Target, the N-terminal domain-containing protein DsbG, a disulfide isomerase from Helicobacter (possibly one domain of it): MRIFFVTMICVCSLLGADNPKQKLQTLLDSKQIPAKVLSTQEVGHNLLAVVLEHNQNGEQIMLFSSSDGEVLFNVGELMWSEDNAFLTKFDRIQTEFTNAQKAKVDTKAIKLFDTYKDQVITFKAKKPTQKTIYIISDPMCPYCLKEFEKLSSRLESSNVAMLVVGFLGENSIKKASEIFDKKTNDESKNLALLTTIYDREYKPKDLQNQKVLEISKAVAQAGVHSVPYIIESK
Starting binder, a 76-residue minibinder: QSIIYMLEKVFEEHKDEMPPGVRKTIEELFKKYRKTAKELKKAKKGNKMRREYLSRKLKSLEKALFFLLSPYFEQN

The predicted pose of the binder on its target:
């Protein structure tokens, strides 16, 4: 019904500018999506790469459309072609967008380590260095545990700053809450604390530190959508 | 590991203040996400192509969900 209704409207309403950007904007407006079409780029085979920008906060997403602007869709599905030059260009455009977004995310995320410095757990490198690895981590995430197990190796060449979040569920929030409640300025005590709480057999206490949710939302808003998230400076 | 839990939490907290079109689109995206996540959970570990496909689909759905939900992360 909704897809058929939209298709019928688009087909019947081809009275306008030849600009596919304007057609796509009309489609967004008809769906009450609070975004503007920021850019369109030809990618071959009558397809456009389309960047949308959210009206409220400037958040961006890349989608795709037909060249005539009648269809807007997301490519999370399988796409096959014998045209390898097209597939390479398609992949390059998405990768360039993702890399540009990553640079913006990394900048915003590093600022959060300063904003929430009281909750950041730091470890100094064994030898003086300006290098710092920033790690956003969830205590229920198996890959975050594996990353934490690499801490000693990372400290051979870099300082480490950890910011713990509750991304994966209530147990993550509870474990992060205990970490926030018990962390100190003593690196050895913090290492022991993290080792205990990150253990998969450790049963979370029934705790809820409101700072955990606040920080988790801020980290997500910065664009960090998966853990572990690692930023290397310099 | 994904922010899907946070996306669901923010949606449930704010869904009644969303424009109806946005709310309905987010609901449809969550339904697709849950279906895809179930398929990935059932997929055999040796079927790398299917697991890769399902994982890419989940990431794409998460990005769309975050795009639509991102303004509501600033509200308490």

Every structure here was modelled, and every verdict on binding is a prediction computed from such models, not a measurement.

The site on the target combined several surfaces. Its helices supplied L213, S216, K217, A220 and Q221, while nearby loops supplied F167, L168, G169 and H225. Across the site lay a strand region with A35, L52, H54, E59 and I61, and loops carrying P34, N57, N74 and E77. Target residues C141, P142 and Y143 belong to a CXXC motif, the hallmark of thiol-disulfide enzymes.

The starting binder was a bundle of three helices. Its leading loop ran alongside the target, with backbone hydrogen bonds from Q1 to V227 and from I3 to H225. On helix 1, Y5 met F167, L168, G169 and I173, M6 met F167, L213, S216 and K217, and E13 formed a salt bridge with K217. Helix 3 supplied the broadest contact: F67 sat among A35, L52, E53, H54, E59, Q60 and I61, with F66 and F73 reaching toward A220 and Q221.

Mutant 1: S70Q + Q75D

This pair of changes was disfavored by the calculation, so the starting binder remained the working design. On helix 3, S70 had hydrogen bonded to target N57; Q75, in the tail, had only grazed K217. Neither replacement settled into a reliable position in the model. The contacts therefore show what was lost at N57, but not how the new side chains behaved.

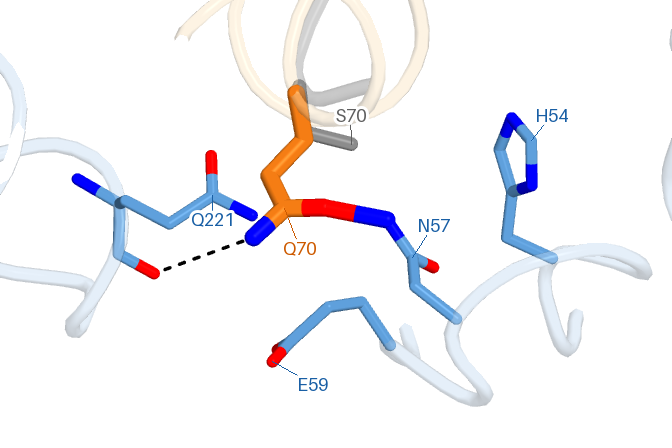
S70Q near target residues H54, N57, E59 and Q221, with the old side chain in gray, the new one in orange and the target's residues in blue. Here and below, any dashes link polar atoms that lie close in one sampled model; the text counts only contacts that most of the models share.

Mutant 2: Y5W + F73I

The calculation favored this mutant, and both changes entered the working design. On helix 1, W5 kept the contacts with L168, G169 and I173, added E170 and gave up F167. On helix 3, I73 kept K217 and A220 but released Q221. The salt bridge from E13 to K217 disappeared, so the gain did not depend on it. Tryptophan's larger aromatic surface probably suited the L168 and I173 side of the site, though the two changes were not tested apart.

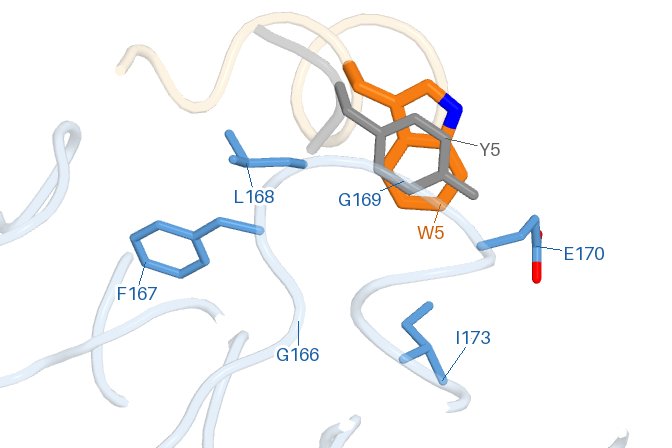
Y5W beside target residues G166, F167, L168, G169, E170 and I173.

Mutant 3: R56E + F66L

By the score this mutant was far inferior, and neither change was kept. Both positions lie on helix 3. E56 still touched target E77, but as an acid beside an acid. F66 had spanned E59, A220, G223 and H225, whereas L66 held only H225. The smaller side chain's lost reach may explain part of the drop; the charge reversal at position 56 cannot be separated from it.

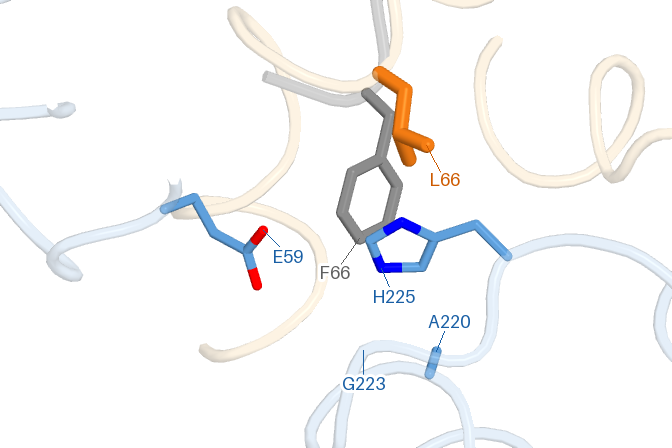
F66L beside target residues E59, A220, G223 and H225.

Mutant 4: Q1M + M6F + P19A + V22L

These four changes were favored together, and all passed into the working design. M1 kept C141, L168 and the backbone pairing with V227, and added P142 and Y143. F6 retained F167, K217 and A220 and gained S216. In the loop before helix 2, A19 made a firmer contact with Q32, while L22 formed a backbone hydrogen bond with K31, keeping P34 but losing I33. The larger apolar surface at positions 1 and 6 plausibly helped, but no single change can claim the improvement.

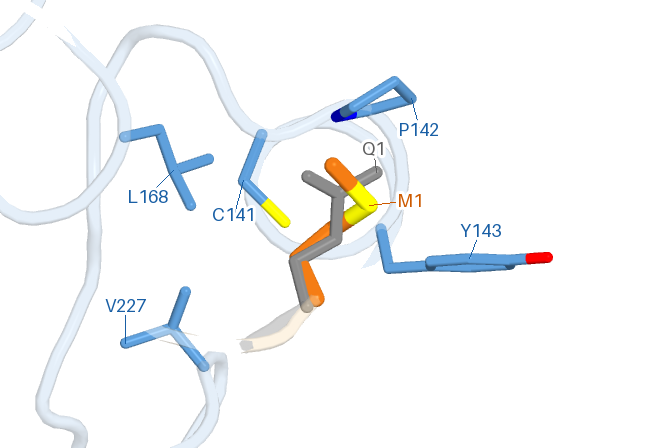
Q1M beside target residues C141, P142, Y143, L168 and V227.

Mutant 5: F6H + K57N + E62Y + L68I

The combination was strongly disfavored, leaving the working design as it was. H6 touched only A220, where F6 had also met F167, S216 and K217. On helix 3, N57 lost even the light contact K57 had with G76 and E77, and Y62 kept H225 without E62's hydrogen bond to it. I68 gained a backbone hydrogen bond to H54. Meanwhile M1 lost C141, L168 and its pairing with V227. Histidine, smaller and more polar than phenylalanine, was probably a poor match for F167, though four changes share the result.

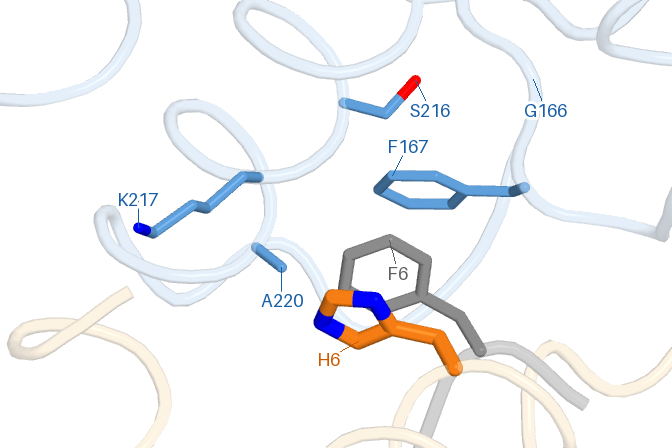
F6H beside target residues G166, F167, S216, K217 and A220.

Mutant 6: F6V + G21T

This mutant was inferior by the score, and the working design kept F6 and G21. V6 reached F167 alone, giving up S216, K217 and A220. At the start of helix 2, G21 had offered a backbone hydrogen bond to Q32; T21 still hydrogen bonded to Q32 and added a side-chain hydrogen bond to the backbone of K31. Valine's small size is a likely reason for the thinner contact at position 6, and the added polar bond did not offset the overall loss.

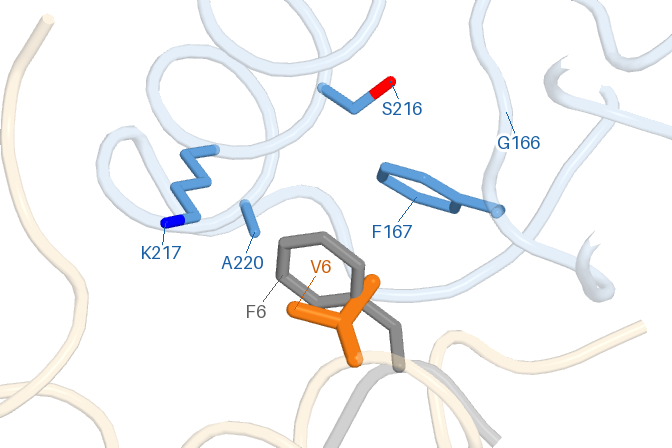
F6V beside target residues G166, F167, S216, K217 and A220.

Mutant 7: R56Y + I73V

The calculation disfavored the pair, and neither change went forward. Y56 made fuller contact with G76 and E77 than R56 had, but neighboring Y53 lost E77. V73 held K217 and A220 while releasing Q221. Valine is slightly smaller than isoleucine, which may account for that last loss; how the penalty divided between the positions is unknown.

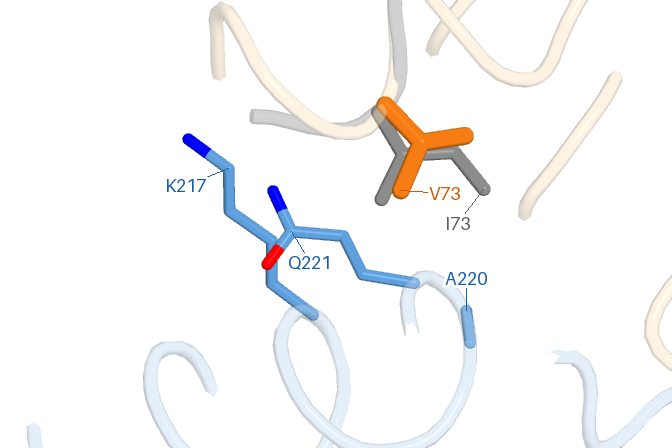
I73V beside target residues K217, A220 and Q221.

Mutant 8: L68P + P71V

Inferior by the score, this mutant left the working design unchanged. L68 had lightly touched I33 and H54, and P68 kept only a faint contact with H54. V71 met the same three residues as P71: H54, Q56 and N57. So small a difference at the interface does not explain the verdict.

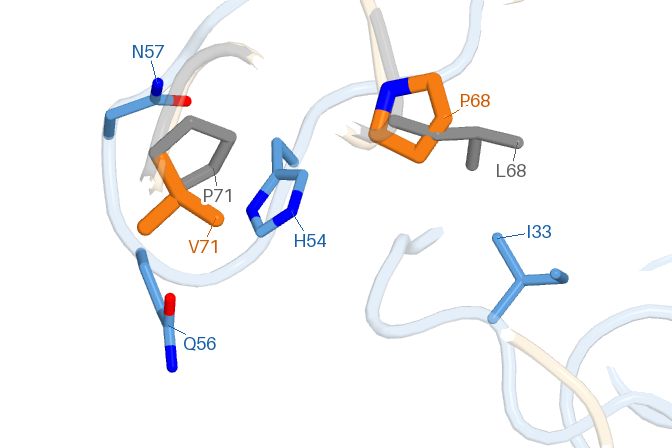
L68P and P71V near target residues I33, H54, Q56 and N57.

Mutant 9: W5S + F6V

This double change was strongly disfavored, and W5 and F6 stayed in the working design. Neither S5 nor V6 held a steady contact with the target, so L168, G169, E170 and I173 lost one partner and F167, S216, K217 and A220 the other. The backbone pairings of M1 with V227 and I3 with H225 also vanished. Swapping two large aromatic side chains for small ones probably stripped this side of its apolar cover.

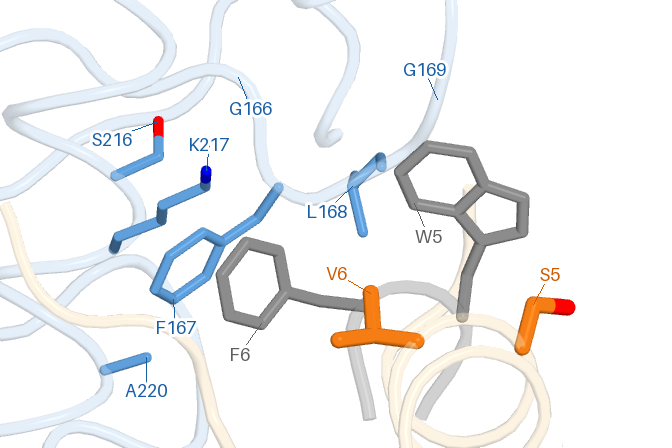
W5S and F6V beside target residues G166, F167, L168, G169, S216, K217 and A220.

Mutant 10: E62T + F66R

The score placed this mutant above the working design, which now took on both changes. R66 exchanged the aromatic contacts of F66 for a salt bridge with E59 and a side-chain hydrogen bond to the backbone of A220, while keeping G223. T62 still touched H225 but lost E62's hydrogen bond. Elsewhere, F6 gained a backbone hydrogen bond with F167, and K57 a salt bridge with E77. Arginine's positive charge opposite E59 offers a reasonable explanation, though E62T came with it.

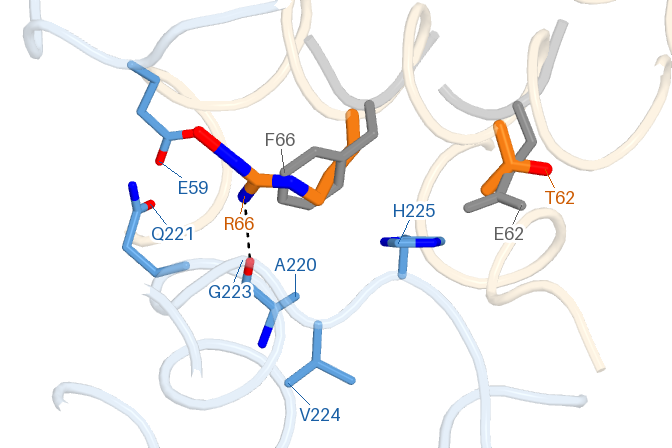
E62T and F66R near target residues E59, A220, Q221, G223, V224 and H225.

Mutant 11: K63E + E74A

The calculation found essentially no difference, and the working design retained K63 and E74. E63 kept H225 and added I61. A74 held Q221 but lost K217, and the salt bridge from K57 to E77 disappeared as well. The combination was evidently tolerated in the prediction, although opposing effects could be hidden within it.

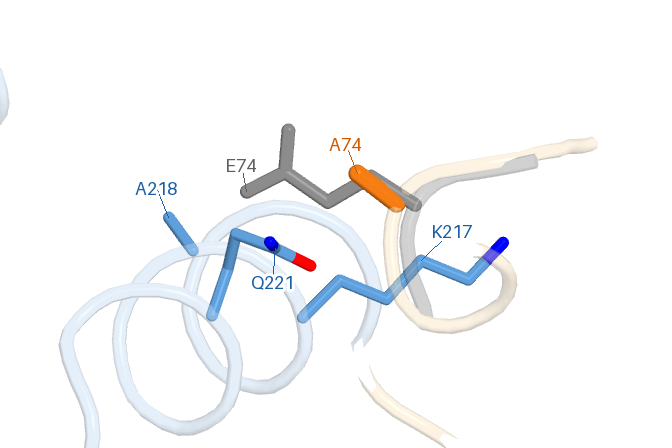
E74A beside target residues K217, A218 and Q221.

Mutant 12: T25K + E74W

This mutant was far inferior by the score, and both changes were dropped. K25, on helix 2, still touched I33. W74 kept Q221 and traded K217 for A218. R56 gained a salt bridge with E77, but Y53 lost its contact and hydrogen bond there, and L22 lost its backbone bond with K31. Losing the acid opposite K217 is not a sufficient explanation, since E74A had lost it too without a net penalty; tryptophan's bulk may have mattered.

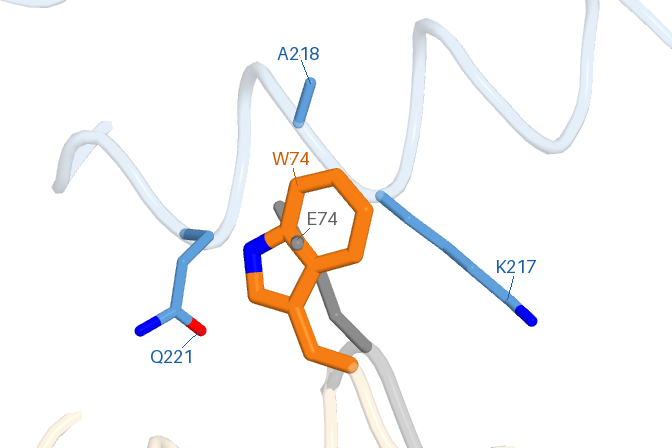
E74W beside target residues K217, A218 and Q221.

Mutant 13: L68I + P71N

The pair was disfavored, so L68 and P71 remained. N71 kept H54 and Q56 and added hydrogen bonds to both, while I68 made only light contacts with I33, P34 and H54. K9 gained a salt bridge with E170, but the one between K57 and E77 was lost, as was E74's contact with K217. On balance, the contacts do not explain why the gains counted for so little.

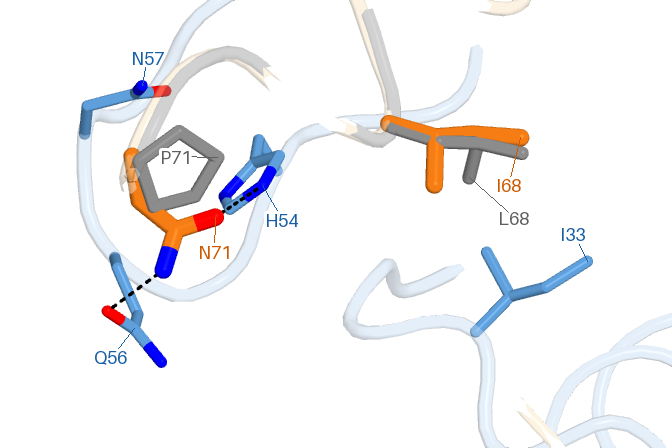
L68I and P71N near target residues I33, H54, Q56 and N57.

Mutant 14: L61F + L68I

Strongly disfavored, this mutant contributed nothing to the working design. Position 61, on helix 3, had no steady target contact before or after the change. I68 gained a backbone hydrogen bond to H54, yet L22 lost its own with K31 and Y53 lost its hydrogen bond to E77. These shifts hardly account for so large a drop; the bulkier F61 may have disturbed the binder itself.

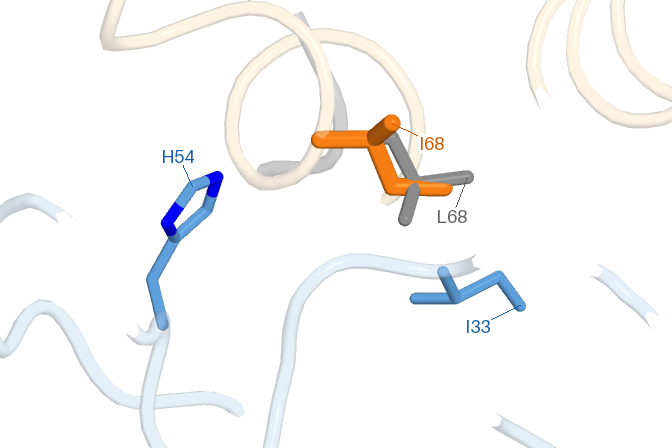
L68I near target residues I33 and H54.

Mutant 15: W5Y + L22V + S60G + R66F

By the score, these four changes together were far inferior, and none was adopted. Three of them restored starting side chains. Y5 lost E170 and I173; V22 regained I33 but lost the backbone bond with K31; G60 kept only a faint contact with N74. F66 recovered its contact with H225 but could not replace the salt bridge to E59 or the hydrogen bond to A220. Losing arginine's charge is one plausible cost among several.

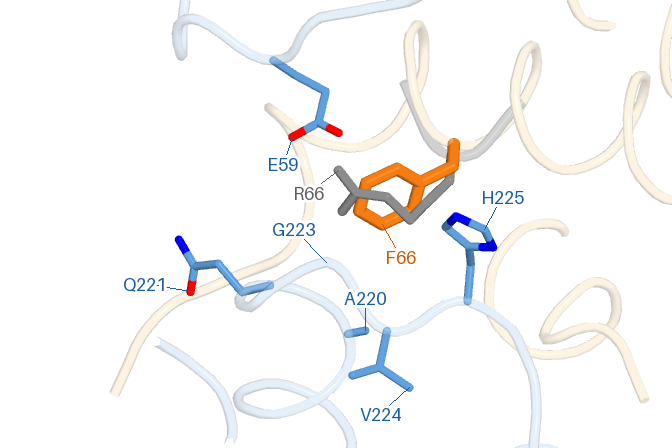
R66F near target residues E59, A220, Q221, G223, V224 and H225.

Mutant 16: I3M + L68K

The calculation strongly disfavored this mutant, and the working design stood. M3 kept F167, H225 and the backbone pairing with H225, even adding A220. K68 touched I33 but lost H54. Salt bridging between K57 and E77 was gone, along with E74's contact with K217. A charged lysine beside apolar I33 was perhaps unfavorable, though I3M cannot be excluded as a cause.

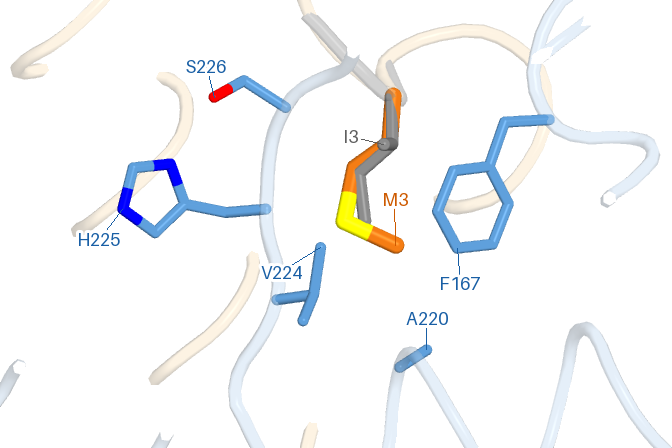
I3M beside target residues F167, A220, V224, H225 and S226.

Mutant 17: M1D + T25M + T62L + I73Q

This mutant was far inferior by the score, and its changes were set aside. D1 lost P142 and the backbone pairing with V227. M25 still met I33, L62 only grazed H225, and Q73 kept A220 and Q221 but lost K217. The backbone bonds of F6 with F167 and L22 with K31 also disappeared. Aspartate's charge probably suited the C141 and L168 surface poorly, but the other three changes may have contributed.

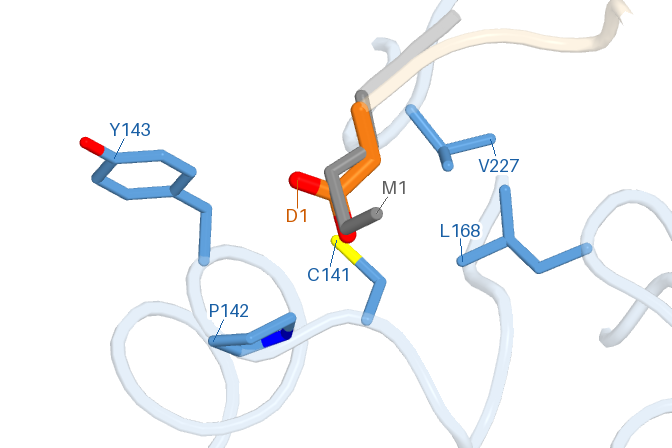
M1D beside target residues C141, P142, Y143, L168 and V227.

The overall best

The best design was mutant 10, carrying Q1M, Y5W, M6F, P19A, V22L, E62T, F66R and F73I. It was predicted to be far superior to the starting binder, with a confidently modelled interface.

Final binder: MSIIWFLEKVFEEHKDEMAPGLRKTIEELFKKYRKTAKELKKAKKGNKMRREYLSRKLKSLTKALRFLLSPYIEQN

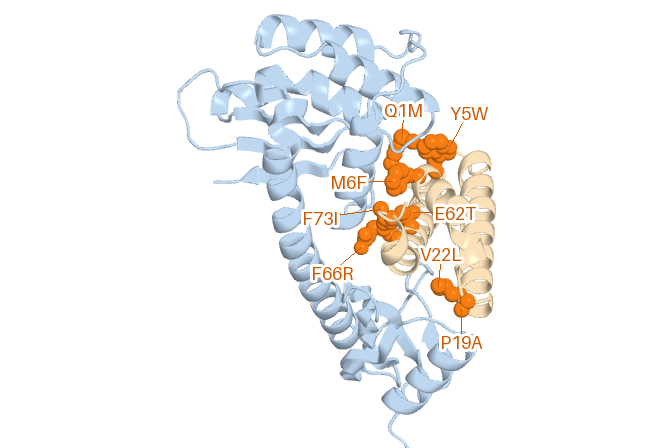
The whole final complex, with the target in pale blue, the binder in pale orange and the side chains that differ from the start as orange spheres.

What this target wants from a binder

The predictions favor large apolar side chains at the binder's leading edge: methionine at 1 over C141, P142 and L168, tryptophan at 5 against L168 and I173, and phenylalanine at 6 against F167 and A220. Histidine or valine at 6 appeared only in losing mutants, as did serine at 5 and aspartate at 1. Backbone pairing with V227 and H225 accompanies this arrangement and seems worth preserving.

On helix 3, arginine at 66 is favored opposite E59, with leucine and phenylalanine both losing ground there, always alongside other changes. Isoleucine at 73 suits K217, A220 and Q221 better than valine or glutamine did in their combinations. F67 was never varied, but its broad contact with the strands makes it a sensible residue to keep.

Some positions call for restraint. Every mutant altering L68 or P71 lost, even when hydrogen bonds were gained, so leaving both alone is the safer course. Position 74 apparently tolerates alanine, while tryptophan there came with a large loss. Near E77, basic or hydrogen-bonding side chains make better sense than acids. Above all, the predictions favor judging a change by the whole interface: a new contact at one position often came with losses elsewhere.